# Reviewing a minibinder against the DUF2087 domain: a greasy groove with a charged rim

The target is a DUF2087 domain-containing protein from Bacillota; the name marks a family whose function had not been assigned when it was catalogued.

Target sequence: MSTTELYFEIEKFQDSEGRLTLFPAKRRNKIISLFYLATKFEADVIYTEKQINEIIEANHTFQDKWLLRRELINLGLLCRLTDGSEYWLSKEPPLIENLLL

The binder is a 77-residue minibinder built from four helices.

Starting design: QSIIERIKEAVSSFLSSKDSSYRSLSRRLKDIIKSANESDDEEERREARAALFGAQFALAFGDEKLLKSVVEKLSKQ

Computed backbone of the complex, before any changes:
Amino acid sequence: MSTTELYFEIEKFQDSEGRLTLFPAKRRNKIISLFYLATKFEADVIYTEKQINEIIEANHTFQDKWLLRRELINLGLLCRLTDGSEYWLSKEPPLIENLLL
Amino acid sequence: QSIIERIKEAVSSFLSSKDSSYRSLSRRLKDIIKSANESDDEEERREARAALFGAQFALAFGDEKLLKSVVEKLSKQ
């Protein structure tokens, strides 16, 4: 399963600028979309909550950055301190192929 | 120069240089995607976005081996 094939599975949920236009209903599409959104962050960077929200806001059109941030955390792609002062991409994320079995 | 070749060049240059950073490559790829989004050629946009996703996926999760495979796939097109 290639990243090109994964991208084409969620292409229909994007606008002409590559922003998610909705959060997909099917589990497979949700997972691929969350990994796609995670690629908008940089590895080895510590973000504030405001910075996370700004990046998520810039990459979707349905004004629900809280949902997307929660889903990124719940899937294990995004990590944070309990007090929400620091966010970062997981250094040990789940393997997408294991999630899509 | 096609958008696909620009992506290939950006990733290849990163892989061959010890001084390149993930952040620098990520920003360069974001600039390339802006050009792709402005293209009237829908097939070029689709292919560019798929290639960019592959490169950005590899950068986000820190896998140089995956970056090399992205370049190899682009070279076979």

Everything below, structures and outcomes alike, comes from computer modelling of the complex; nothing was measured in a laboratory.

## The site and the starting contacts

The target's site is mostly helical. T3, T4, Y7, F8 and E11 line one side, and F35, Y36, A38 and T39 line another, with L77, L89 and P93 extending the nonpolar surface. Charge sits around this greasy center: the target's E11, E17 and E42 are acidic, while K40 is basic.

The starting binder placed helix 3 over the center. Its A50, F53, F57 and F61 met nonpolar target surface, and its R46 formed a salt bridge with the target's E11. Helix 2 ran along the rim, where the binder's R23 paired with the target's E42 and its N37 hydrogen-bonded to the backbone of the target's E17.

## The aromatic row on helix 3

The first candidate carried two mutations, R to Y at position 23 and F to Y at position 61. Predicted binding was greatly reduced, so the starting design remained the working design. R23 had formed a salt bridge with the target's E42; Y23 only rested against that residue. At the other end, F61 had touched the target's F35, L77 and P93, and Y61 kept only P93. The likely cost was a lost charge pair together with a polar hydroxyl added in a greasy area, but the two mutations were not separated here.

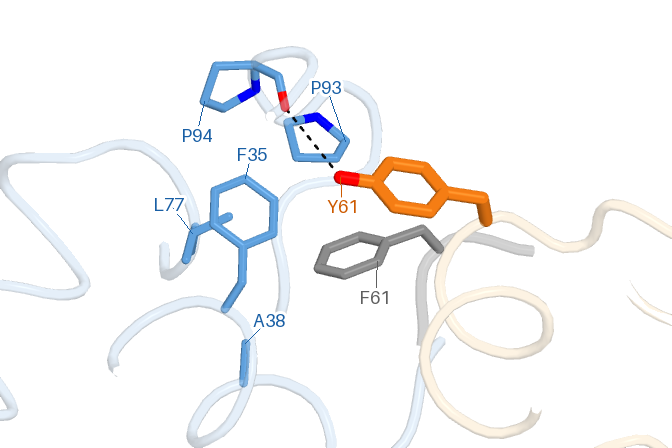
Close-up of F61Y, with the old side chain in gray, the new one in orange and the target's F35, A38, L77, P93 and P94 in blue. These views use one predicted model apiece and draw its polar contacts as dashes; the discussion ignores those that don't recur across predictions.

The next candidate changed F to L at position 57, also on helix 3. This single mutation is computed to be favorable, and it was carried forward into the working design. F57 had lain against the target's F35, T39 and I96. L57 gave up I96 but kept the other two, while the neighboring F53 gained contact with the target's I32 and F35, and F61 gained A38. A smaller nonpolar side chain probably let the neighboring aromatics settle more closely, although A50 lost its contact with T4.

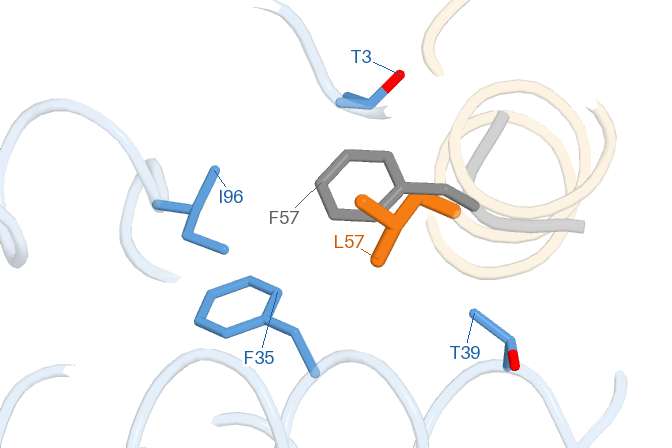
Close-up of F57L beside the target's T3, F35, T39 and I96.

## Helix 2 along the charged rim

Two mutations came together in the following candidate: S to R at position 26 on helix 2, and A to I at position 51 on helix 3. The model rated the pair more likely to bind, and both entered the working design. S26 had made no steady contact with the target. R26 formed a salt bridge with the target's E42 and hydrogen-bonded to the backbone of K40, as might be expected of a long, positive side chain beside an acidic residue. I51, like the alanine before it, only grazed the target's T4. Elsewhere, the binder's K73 gained hydrogen bonds to the target's S2 and T4, while K30 lost its salt bridge with E42. The new arginine contacts are the clearest change, but the share owed to each mutation is unknown.

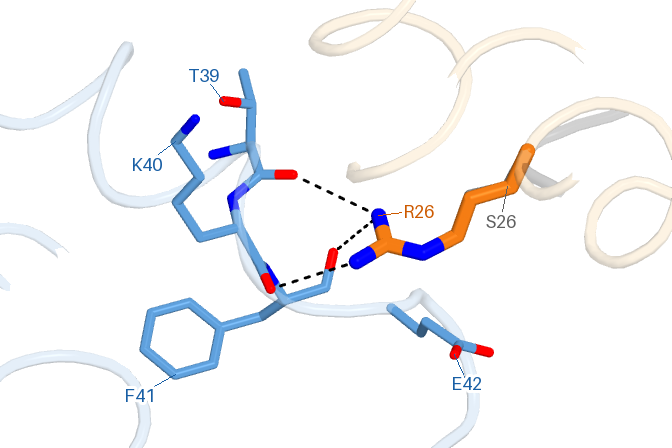
Close-up of S26R near the target's T39, K40, F41 and E42.

Further along helix 2, a candidate combined I to E at position 33 with N to R at position 37. The predicted effect was positive, and both mutations joined the working design. I33 had no steady partner on the target, whereas E33 formed a salt bridge with K40, a match of opposite charges. N37 had touched E17 in the starting design but had no steady contact in the working design by this point; R37 restored a hydrogen bond to the backbone of the target's E17. Both new side chains found partners, so the contacts cannot say which mattered more.

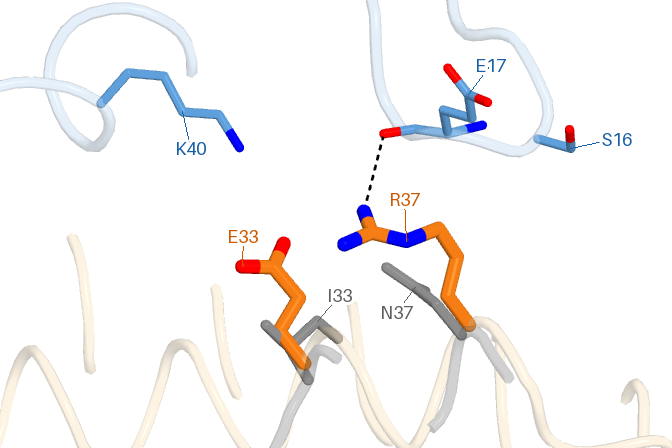
Close-up of N37R and I33E with the target's S16, E17 and K40.

## Small residues on helix 3 and the flank near D44

Attention then moved to two small residues on helix 3, with G to M at position 54 and A to Q at position 60. The combination is predicted to be strongly deleterious, and the working design did not change. G54 had only grazed the target's T3, and A60 sat lightly among A38, T39, F41, A43 and L89. M54 reached T4 and Q60 reached P93, but the whole binder shifted in the modelled complex. Helix 2 lost R23's salt bridge with E42, along with R26's contact with that residue and its hydrogen bond to the backbone of K40. Added bulk at a close-fitting surface is a plausible cause, though either mutation could have been responsible.

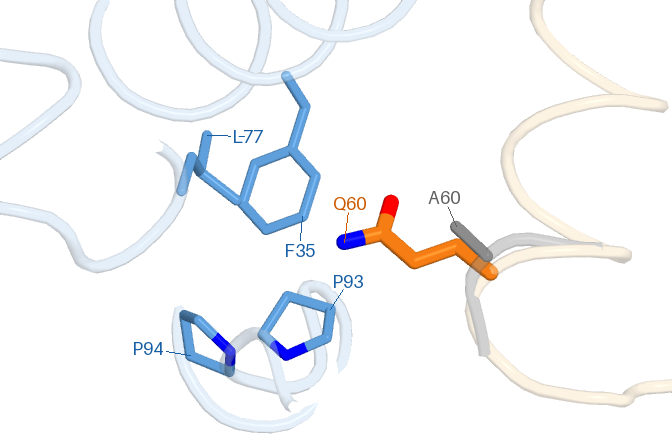
Close-up of A60Q, with the old binder laid onto the new pose, near the target's F35, L77, P93 and P94.

At position 22, near the start of helix 2, one candidate exchanged Y for K. Predicted binding was essentially unchanged, and the mutation was not adopted. Y22 had no steady contact with the target, while K22 formed a salt bridge with D44. The charges were well matched, yet the extra pair brought no predicted gain; the contacts alone do not explain why.

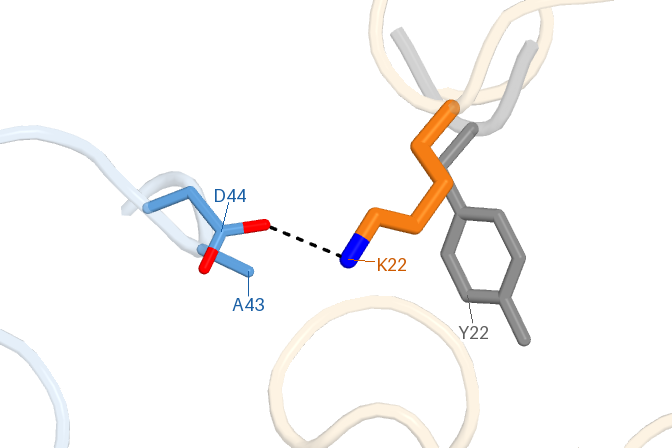
Close-up of Y22K near the target's A43 and D44.

The same flank was approached from the loop after helix 3, with G to N at position 62, accompanied by E to T at position 64 on helix 4. Together these are predicted to be neutral, and the working design stayed as it was. N62 gained a hydrogen bond to the target's D44 where G62 had no steady contact. Position 64 had no steady contact before or after. As with K22, a new polar contact to D44 did not translate into a computed advantage.

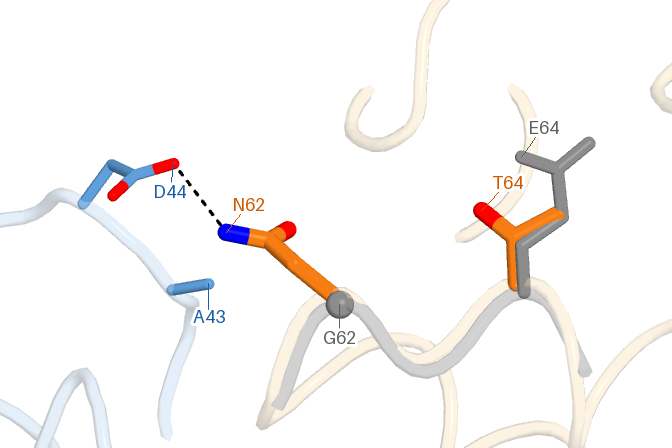
Close-up of G62N and E64T near the target's A43 and D44.

## Helix 3 between Y7 and the E17 loop

The next candidate paired I to L at position 32 on helix 2 with R to G at position 49 on helix 3. The model saw no meaningful difference, and neither mutation was kept. Position 32 had no steady contact in either form. R49 had lain against the target's Y7 and hydrogen-bonded to the backbone of S16; G49 lost the hydrogen bond and only grazed Y7. Those contacts therefore appeared to contribute little to the prediction, at least in this pairing.

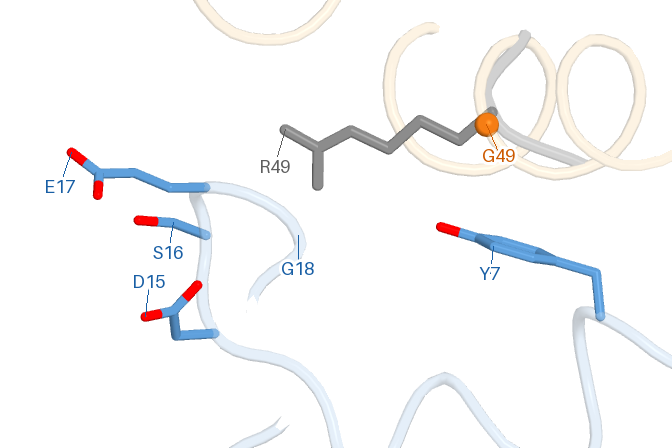
Close-up of R49G, from the candidate that also carried I32L, near the target's Y7, D15, S16, E17 and G18.

Tyrosine was then placed at two positions at once, R to Y at 37 on helix 2 and A to Y at 50 on helix 3. This candidate is computed to be markedly unfavorable, and the working design stood. Y37 still rested against the target's E17 but lost R37's hydrogen bond to its backbone. Y50 kept A50's contacts with T4, Y7 and F8, and added contact and a hydrogen bond with E11. More contacts thus did not mean better predicted binding; a large side chain replacing alanine at a crowded spot may have carried a cost, but the pairing leaves the cause open.

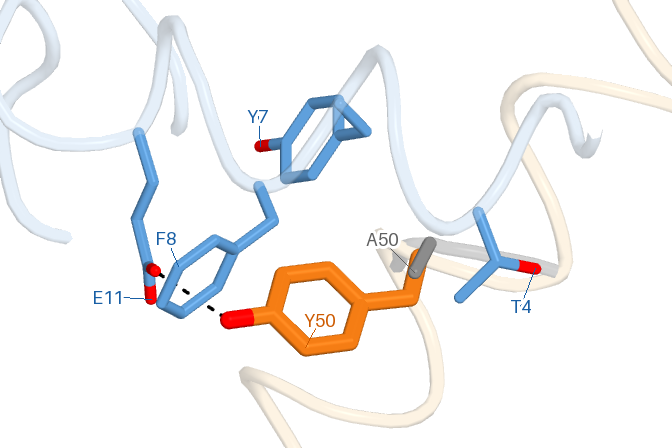
Close-up of A50Y near the target's T4, Y7, F8 and E11.

A gentler change at position 54, G to A, came with D to S at position 19 in a loop. Predicted binding held level, and the working design was retained. D19 and S19 both lacked steady contact with the target. A54 made firmer contact with T3 than glycine had, and L66 on helix 4 also reached T3. One methyl group was evidently small enough to be accommodated here, but it offered no computed benefit.

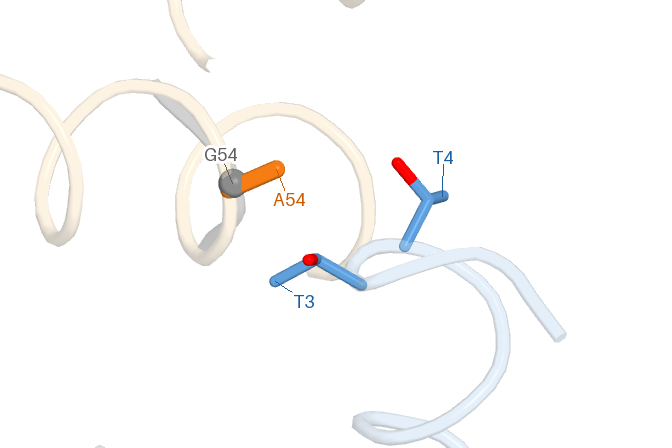
Close-up of G54A near the target's T3 and T4.

Positions 26 and 57 were revisited together, with R to E at 26 and L to Y at 57. The predicted effect was strongly negative, and neither mutation was adopted. E26 placed a negative charge close to the target's E42, replacing a salt bridge with likely repulsion, although it did hydrogen-bond to the backbone of A43. Y57 touched T3, F35 and I96 and hydrogen-bonded to the backbone of I96, but lost L57's contact with T39. The charge clash is the simplest suspect, while the bulkier residue at 57 may also have contributed.

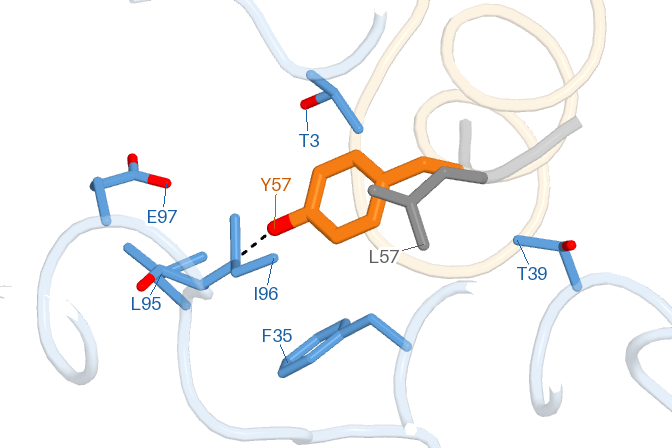
Close-up of L57Y near the target's T3, F35, T39, L95, I96 and E97.

Position 49 returned in a candidate with R to S at position 28 on helix 2 and R to G at 49. By the model it was neither more nor less likely to bind, so the working design carried on. Position 28 had no steady contact before or after. G49 again gave up the hydrogen bond to the backbone of S16 and most of the contact with Y7, while K73 lost its hydrogen bond to S2. The prediction tolerated these losses together.

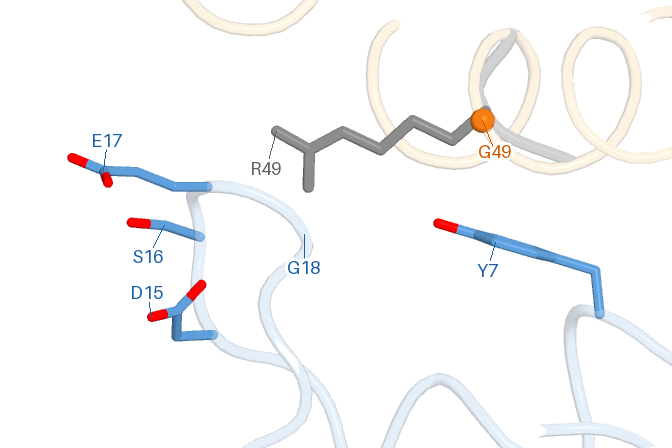
Close-up of R49G, from the candidate that also carried R28S, near the target's Y7, D15, S16, E17 and G18.

## Outer helices and the helix 3 contacts

On helix 1, a candidate changed I to F at position 3. The mutation is predicted to be neutral and was left out. Neither side chain made steady contact with the target, which fits the absence of a clear effect, although R49 gained contact with E17.

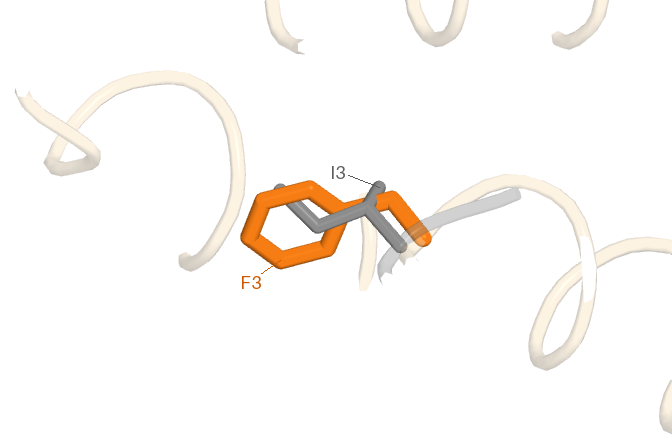
Close-up of I3F on the binder, where no target residue lies close enough to be drawn.

R to G at position 49 was next examined alone. Predicted binding was again unchanged, and arginine stayed in the working design. With no companion mutation to confuse matters, the loss of the hydrogen bond to the backbone of S16 and of firm contact with Y7 had no appreciable computed cost.

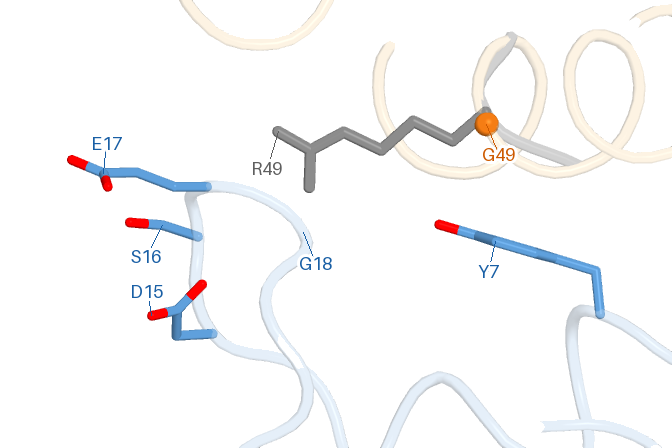
Close-up of R49G as a single mutation, near the target's Y7, D15, S16, E17 and G18.

Near the end of helix 4, S to E at position 75 was tried. Its predicted effect was negligible, and it was not carried forward. Neither serine nor glutamate had a steady target contact, so there was little at the interface for the new charge to alter.

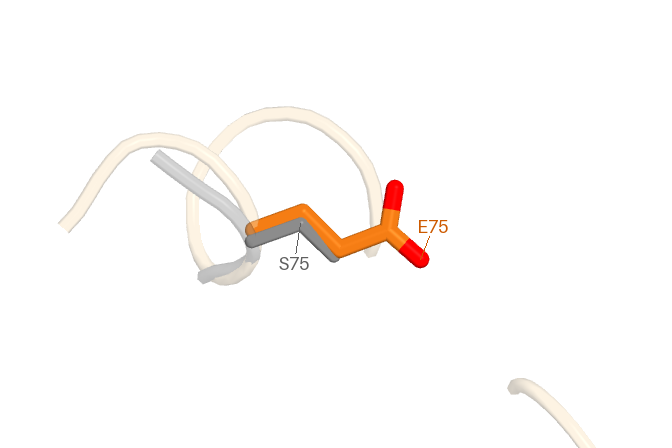
Close-up of S75E on the binder, where no target residue lies close enough to be drawn.

Another candidate put Q in place of R at position 49. This too came out neutral, and the working design kept its arginine. Q49 still lay against Y7 but lacked the hydrogen bond to the backbone of S16, consistent with that bond adding little to the prediction.

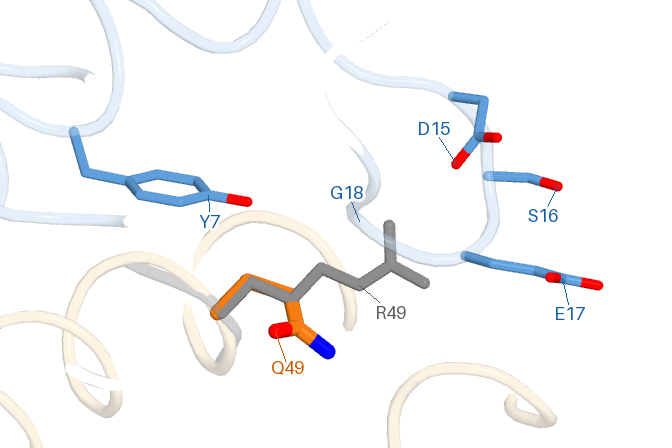
Close-up of R49Q near the target's Y7, D15, S16, E17 and G18.

Finally in this region, F to H was tested at position 61. Predicted binding was reduced, and phenylalanine was retained. F61 had touched the target's A38, L77, L89 and P93. H61 kept P93 and met F35, but lost the other three, and F53 lost its contact with F35. Histidine is more polar than phenylalanine, which probably suits this greasy surface less well.

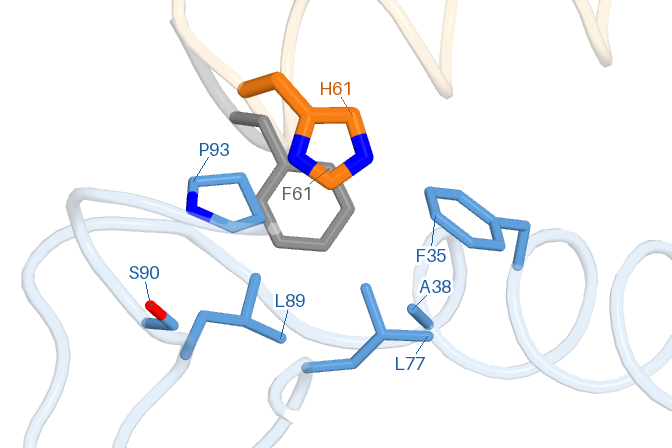
Close-up of F61H near the target's F35, A38, L77, L89, S90 and P93.

## The resulting design

The best design was the one reached with I33E and N37R, which also carried F57L, S26R and A51I. It is predicted to bind far better than the starting design, and its modelled interface is confident.

Final design: QSIIERIKEAVSSFLSSKDSSYRSLRRRLKDIEKSARESDDEEERREARAILFGAQLALAFGDEKLLKSVVEKLSKQ

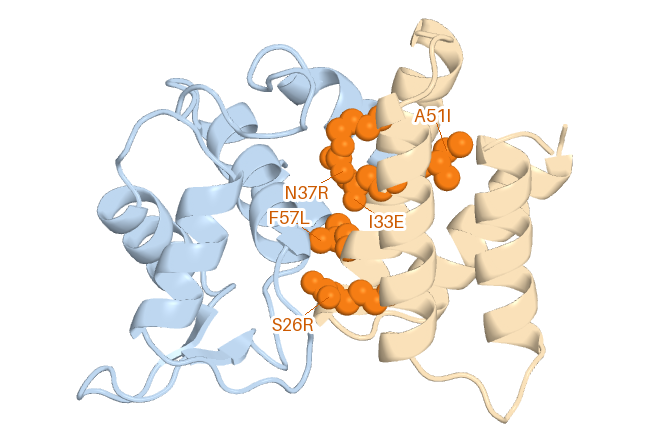
The whole final complex, with the target in pale blue, the binder in pale orange and the side chains that differ from the start shown as orange spheres.

## What this target wants from a binder

The predictions favor a helix with a nonpolar face across the target's center. Position 61 wants phenylalanine: histidine alone was unfavorable, and tyrosine appeared in a poor pair. Position 57 favors leucine over phenylalanine; tyrosine there also fared badly, but alongside a charge reversal. F53 spans T3, Y7, F35, Y36 and T39, and was never varied. Small residues look prudent at 50 and 60, though the larger ones were tested only in pairs. Position 54 accepted alanine, in company with a loop mutation.

Around the rim, charge should complement the target. Arginines at 23 and 26 face E42, R46 faces E11, and E33 faces K40, while R37 reaches the backbone of E17. The mutations that introduced R26, E33 and R37 arrived in favorable pairs, so their separate worth is unproven, and R46 was never tested. A negative residue facing E42 is best avoided.

Not every contact deserves effort. Position 49 tolerated glycine and glutamine, and new polar contacts to D44 brought no predicted gain. The predictions reward a close nonpolar fit and well-placed charges more than a longer tally of contacts.